# Pairing a minibinder with a GntR family regulator

How does a protein grip a site that is part strand and part helix? An exposed strand offers backbone groups that need precisely placed hydrogen-bond partners, while a helix offers side chains to fit around. A GntR family transcriptional regulator from Actinomadura poses both problems to our 81-residue minibinder.

Target: MLITIDETLNIPLADQIAAAVRGAVIRGDFAPGDRLPPAREVATALGVNLHTVLRGYQQLREEGLVDMRRGRATTIAASADAAGLAITEHIRSLVDLARRSGLDEHDLHTAISRAFGTT

Starting binder: GVKVSNHPPDWGARIRYALPDPDAKGKVIAVGALRNPEEGKYALVLVEEGEEPVYIEFDDEEEFLRVEREKSREVERRAAQ

Every structure and binding effect here, however plausible, is computed rather than measured.

At the outset, the binder's strand 2 pairs with the target's N-terminal strand: binder Arg14, Arg16 and Ala18 make backbone hydrogen bonds to target Glu7, Ile5 and Ile3, respectively. Strands 3 and 4 meet the target helix spanning Glu41 to Leu46. Each round makes one swap in the best design so far and is judged against that design.

## Strand 2 and its surroundings

How does predicted affinity change with Ala13→Glu?

Prediction: It falls. The binder's Ala13, in a loop, only grazes target Glu7, and the variant has no reliable pose. Repulsion between two nearby carboxylates is a possible cause.

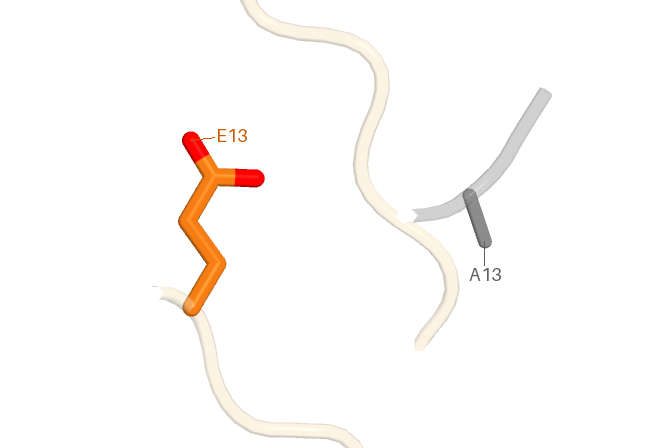
Ala13→Glu laid onto the earlier pose, with the old side chain gray and the new one orange; target residues, blue in these close-ups, are too distant to draw. Dashes in these pictures mark polar contacts in a single prediction; the text goes by what most predictions agree on, which may be fewer bonds.

Does Pro20→Leu hurt binding?

Prediction: No, it helps, and the swap is kept. Pro20, in strand 2, rests against target Pro37. Leucine retains that contact, adds target Ile3 and Val42, and forms a backbone hydrogen bond with target Met1. Unlike proline, it has a backbone NH to offer, so it probably both extends the pairing and fills a hydrophobic patch. Binder Pro22 also gains contact with target Pro37, and binder Val45 with target Thr44 and Ala45.

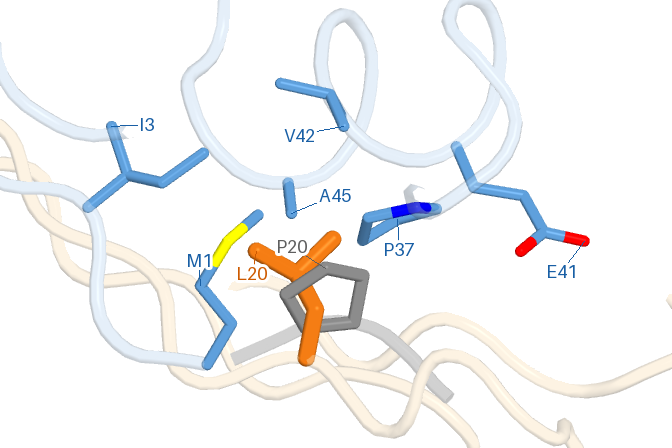
Pro20→Leu with target Met1, Ile3, Pro37 and Val42.

Does Tyr17→Glu improve on the best design so far?

Prediction: No, binding declines sharply. The tyrosine, in strand 2, lies against target Thr4, and with glutamate no convincing pose emerges. This design may depend on the ring's packing, though we have no new contacts to check.

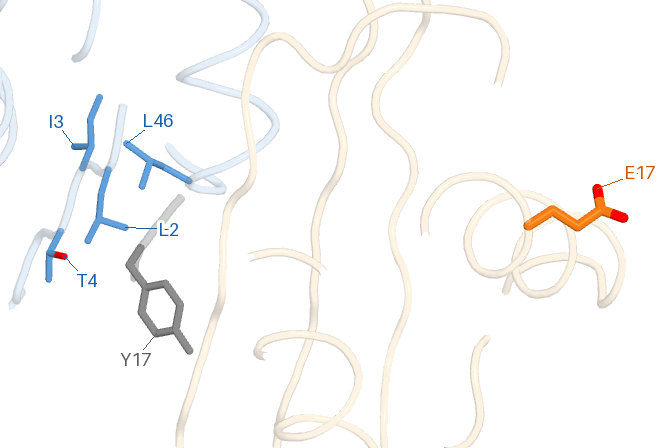
Tyr17→Glu laid onto the earlier pose, near target Leu2, Ile3, Thr4 and Leu46.

What does Ala30→Met do to predicted affinity?

Prediction: It drops. In strand 3, alanine just brushes target Ala45, whereas methionine presses against target Glu41, Val42 and Ala45. Binder Val47 also reaches Glu41, but binder Ala18, Leu20 and Pro22 lose their contacts with target Ala45, Val42 and Pro37, respectively. The longer side chain seems to gain its contacts at its neighbours' expense.

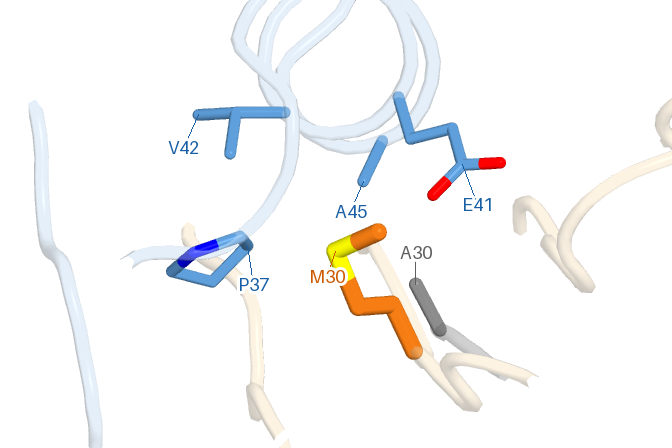
Ala30→Met with target Pro37, Glu41, Val42 and Ala45.

Does Arg16→Tyr weaken binding?

Prediction: Yes, severely, leaving no dependable pose. Consider how much this arginine does besides pairing with target Ile5. It packs against target Ile5, Leu46 and Val48, forms a salt bridge with target Glu7, and hydrogen-bonds to the backbone of target Leu46 and Gly47. Tyrosine lacks the charge and the multiple donors that this arrangement appears to need.

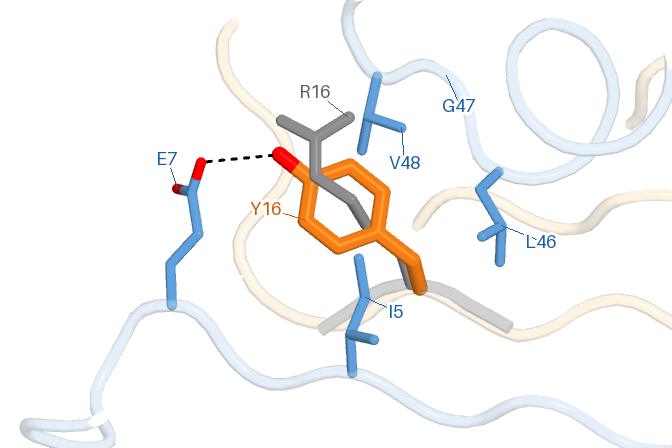
Arg16→Tyr with target Ile5, Glu7, Leu46, Gly47 and Val48.

Is binding any better with Arg16→Trp?

Prediction: No, it is far worse, again without a credible pose. Tryptophan offers ample packing surface but cannot form the salt bridge. The two aromatic swaps suggest that bulk is no substitute for a flexible chain tipped with positive charge.

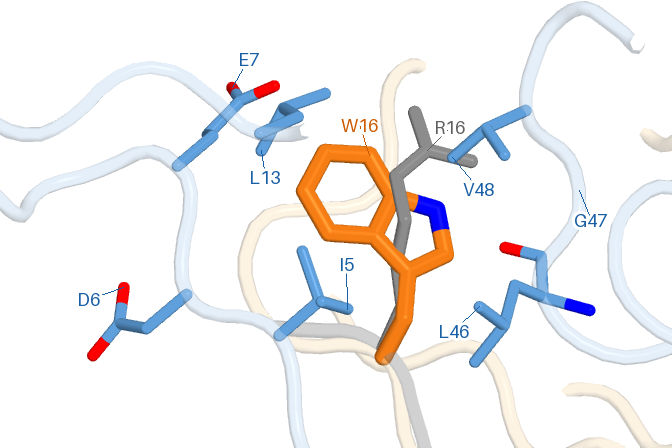
Arg16→Trp with target Ile5, Glu7, Leu46 and Val48.

## The sheet facing the target's helix

How does predicted affinity respond to Leu34→Ile?

Prediction: It falls. Leucine, in strand 3, skims target Ala45, Leu46 and Gly47; isoleucine skims only Leu46, while binder Arg16 gains packing against target Glu7. Branching nearer the backbone may fit less well, but such faint contacts say little.

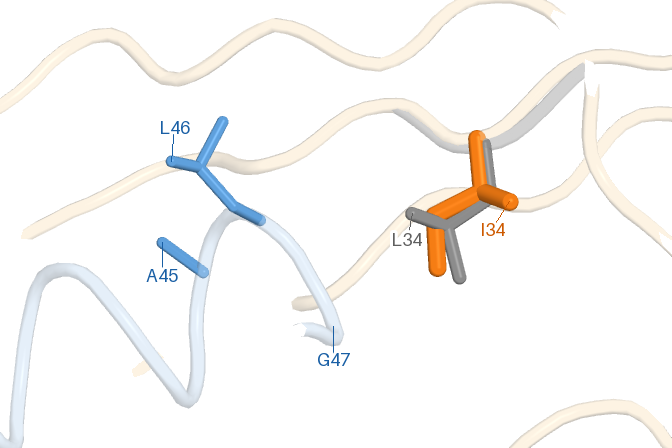
Leu34→Ile with target Ala45, Leu46 and Gly47.

Does Ala33→Trp harm binding?

Prediction: Yes, it does. At this strand 3 position, either side chain has only a glancing contact with target Ala45. The large ring adds no packing against the target, and the contacts do not explain the loss.

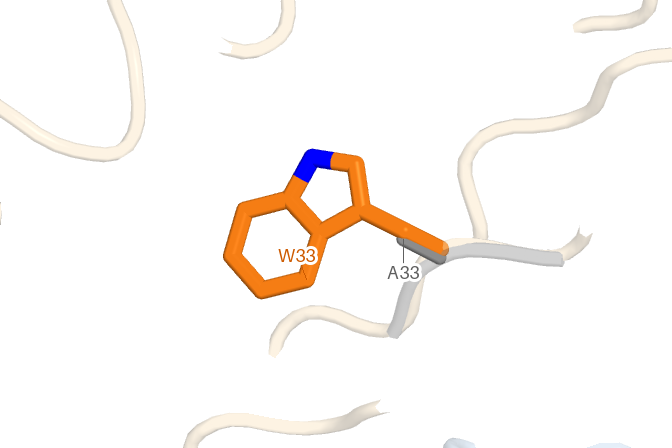
Ala33→Trp, with no target residue near enough to draw.

Does Val45→Leu strengthen binding?

Prediction: No, binding declines steeply, and the pose becomes uncertain. The binder's Val45, in strand 4, sits against target Thr44 and Ala45. Leucine is also hydrophobic, but it is longer and less suited to a strand, so shape probably matters here.

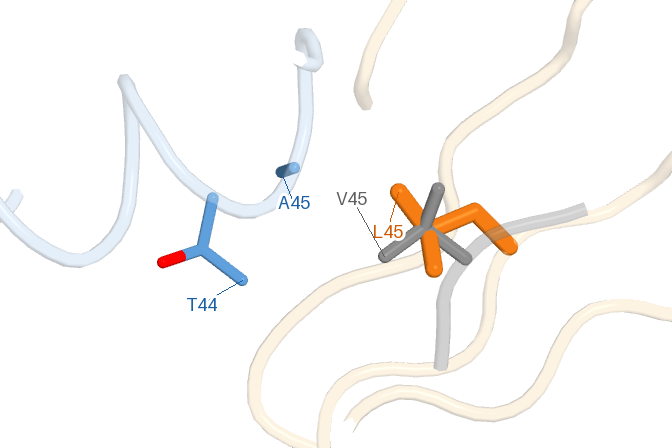
Val45→Leu with target Thr44 and Ala45.

What happens to predicted affinity with Ala18→Arg?

Prediction: It plunges, and no trustworthy pose remains. The binder's Ala18 pairs with target Ile3 while tucking its methyl group against target Ala45 and Leu46. A long, charged side chain probably finds no room where strand meets helix.

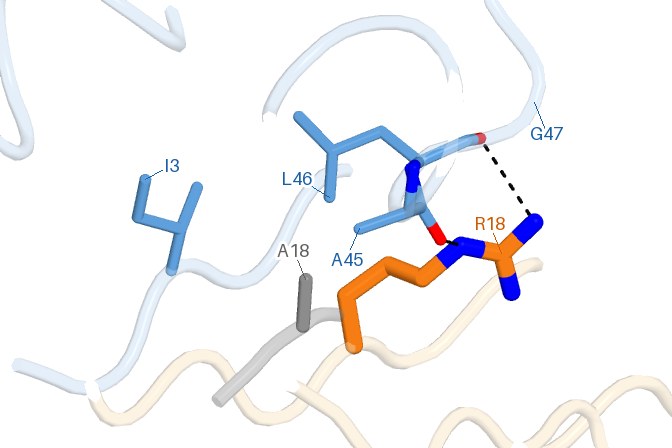
Ala18→Arg with target Ile3, Ala45, Leu46 and Gly47.

Does Ala18→Val hurt binding?

Prediction: Yes, greatly, and this variant cannot be placed reliably either. Valine is uncharged and only two carbons larger than alanine, which points to size as the likely limit beside target Ala45 and Leu46.

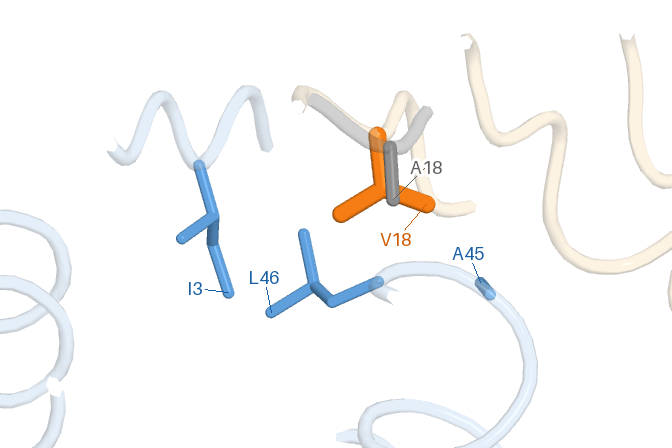
Ala18→Val with target Ile3, Ala45 and Leu46.

## Around the target's Pro37 and Glu41

Does Asp21→Lys bind better than the best design so far?

Prediction: Yes, binding improves greatly, and the swap is carried forward. Neither side chain, at the end of strand 2, holds a lasting contact with the target. Elsewhere, binder Val28 settles against target Pro38 and Glu41, and binder Val47 against Glu41, while binder Pro22 leaves target Pro37 and binder Ile29 leaves Glu41. The effect looks indirect: reversing the charge may reseat this edge of the binder, or suit the acidic Glu41 at a distance.

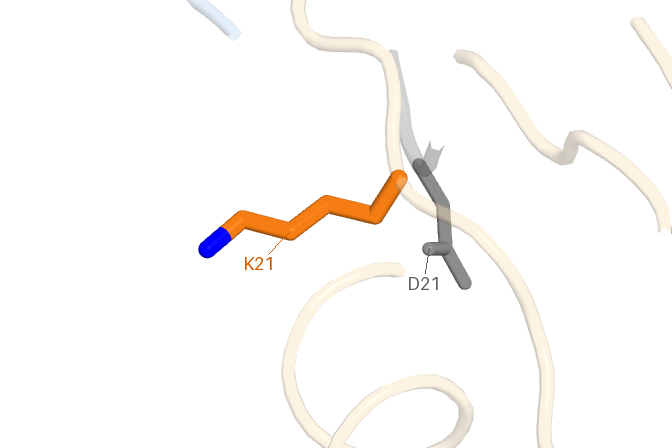
Asp21→Lys, with no target residue close enough to show.

How does Glu49→Ser affect predicted affinity?

Prediction: It holds steady, so Glu49 stays. This loop glutamate packs against target Glu41 despite their like charges, and serine makes a hydrogen bond to Glu41 instead. Relief from repulsion may be offset by lost packing.

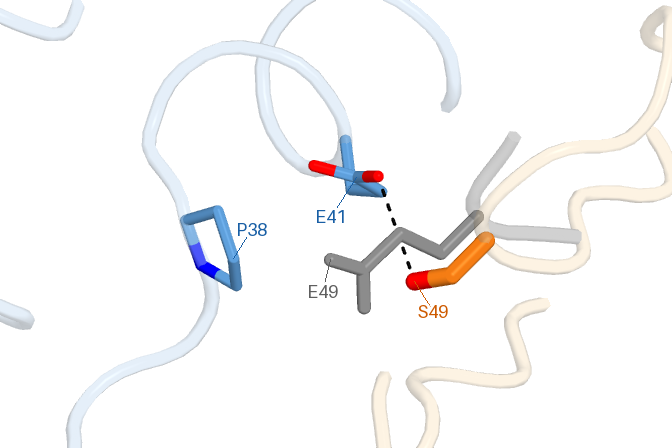
Glu49→Ser with target Pro38 and Glu41.

Does Leu20→Ala impair binding?

Prediction: Yes, it does. Alanine preserves the backbone hydrogen bond to target Met1 and the contact with target Pro37, but no longer reaches target Val42. Leucine's value therefore seems to include its hydrophobic reach as well as its backbone.

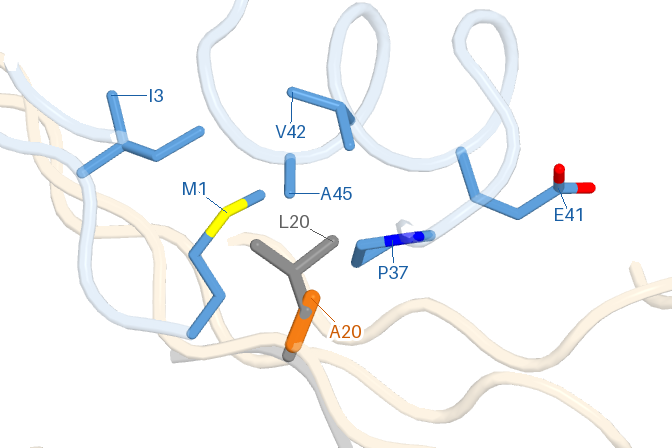
Leu20→Ala with target Met1, Ile3, Pro37 and Val42.

## The paired strand and flanking positions

With Lys21 in place, does Tyr17→Glu improve binding?

Prediction: Yes, binding improves, and Glu17 is kept. In this design the tyrosine only brushes the target, Thr4 included, whereas glutamate packs against Thr4 and hydrogen-bonds to it. Why the reversal from the earlier round? The two parent designs differ only at position 21, so Lys21 may settle the binder in a way that makes the ring dispensable and lets glutamate find a partner.

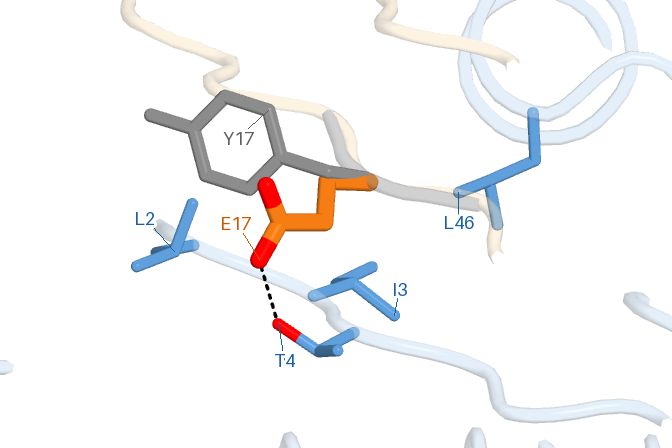
Tyr17→Glu with target Leu2, Ile3, Thr4 and Leu46.

How does predicted affinity change with Gly26→Tyr?

Prediction: It falls sharply, with no firm pose. The glycine, in strand 3, hydrogen-bonds through its backbone to target Arg35. A ring could crowd that close approach or disfavor a backbone shape that glycine adopts easily.

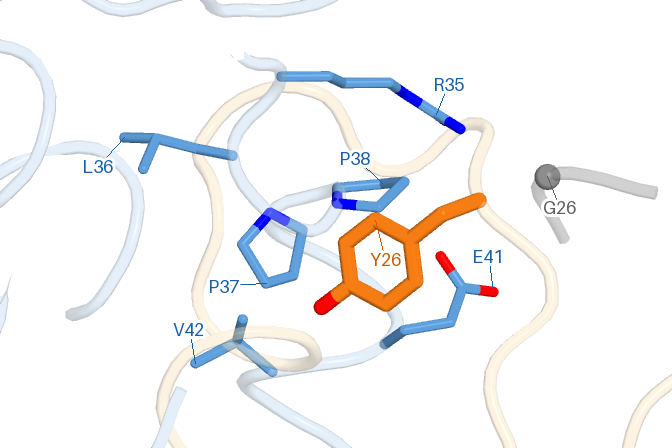
Gly26→Tyr laid onto the earlier pose, near target Arg35, Pro37, Pro38 and Glu41.

With Lys21 and Glu17 present, does Ala18→Val hurt binding?

Prediction: Yes, badly. This time there is a pose: valine keeps alanine's contacts and adds packing against target Ile3, while binder Arg14 loses touch with target Thr8. Those changes hardly explain so large a drop, but strain in a tight space would fit all three rounds at this position.

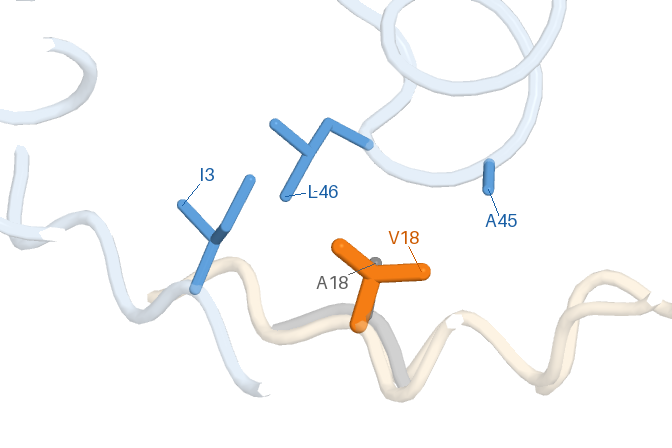
Ala18→Val with target Ile3, Ala45 and Leu46.

Does Arg14→Val bind more tightly?

Prediction: No, binding is on a par, and Arg14 remains. Valine keeps the backbone hydrogen bond to target Glu7 and gives up packing against target Thr8, while binder Ile15 picks up target Asp6. The backbone probably does most of the work at this end of strand 2.

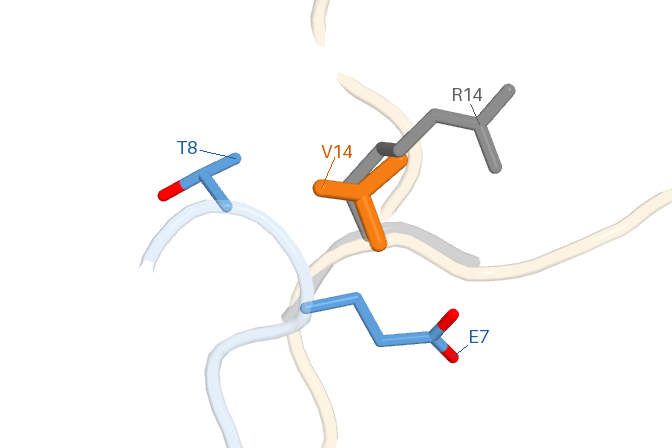
Arg14→Val with target Glu7 and Thr8.

What does Gly50→Ser do to predicted affinity?

Prediction: It is essentially unchanged, so Gly50 stays. Both residues merely graze target Glu41 from a loop. With serine, the charge of binder Glu49 no longer lies close to Glu41, yet once again easing that repulsion brings no evident gain.

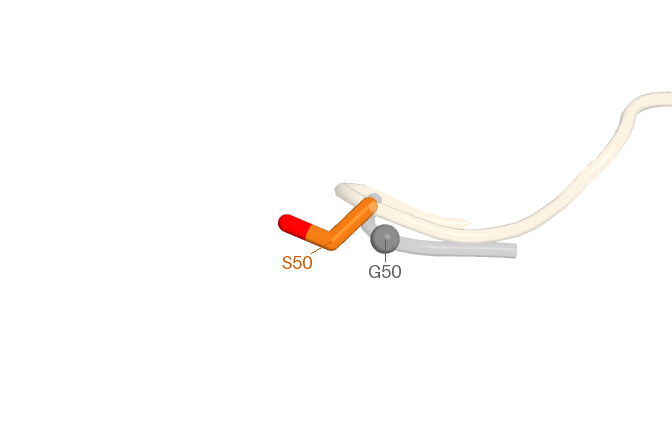
Gly50→Ser, with no target residue within drawing range.

## What this target wants

The best design overall carries Tyr17→Glu/Pro20→Leu/Asp21→Lys. It is predicted to bind far better than the start, and its modelled interface is a confident one.

Final binder: GVKVSNHPPDWGARIREALLKPDAKGKVIAVGALRNPEEGKYALVLVEEGEEPVYIEFDDEEEFLRVEREKSREVERRAAQ

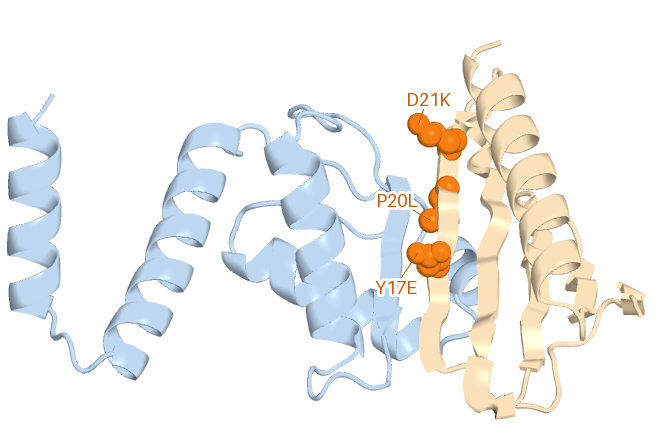
The whole final complex, with the target pale blue, the binder pale orange and the side chains that differ from the start as orange spheres.

The predictions favor a binder strand that pairs through positions 14, 16, 18 and 20 with target Glu7, Ile5, Ile3 and Met1. Position 14 accepts arginine or valine. Position 16 wants arginine, linking target Glu7 to the end of the helix; position 18 wants a side chain as small as alanine; and position 20 wants leucine's reach toward target Pro37 and Val42. Lysine is favored at 21 despite having no steady contact, and only in its company is glutamate favored at 17, opposite target Thr4.

Against the helix and the loop before it, the modelled interface relies on compact binder residues: Gly26 beside target Arg35, and Val28, Val45 and Val47 spread across the surface from target Pro37 to Ala45. Leucine is preferred to isoleucine at 34. Binder Glu49 forms a salt bridge with target Arg35 in the final model, though swaps in that loop make little difference.

The predictions argue against an acid at binder position 13, aromatic rings at 16, and the bulkier residues tried at 18, 26, 30, 33 and 45. At this site, extra contacts seem to help only where there is room for them.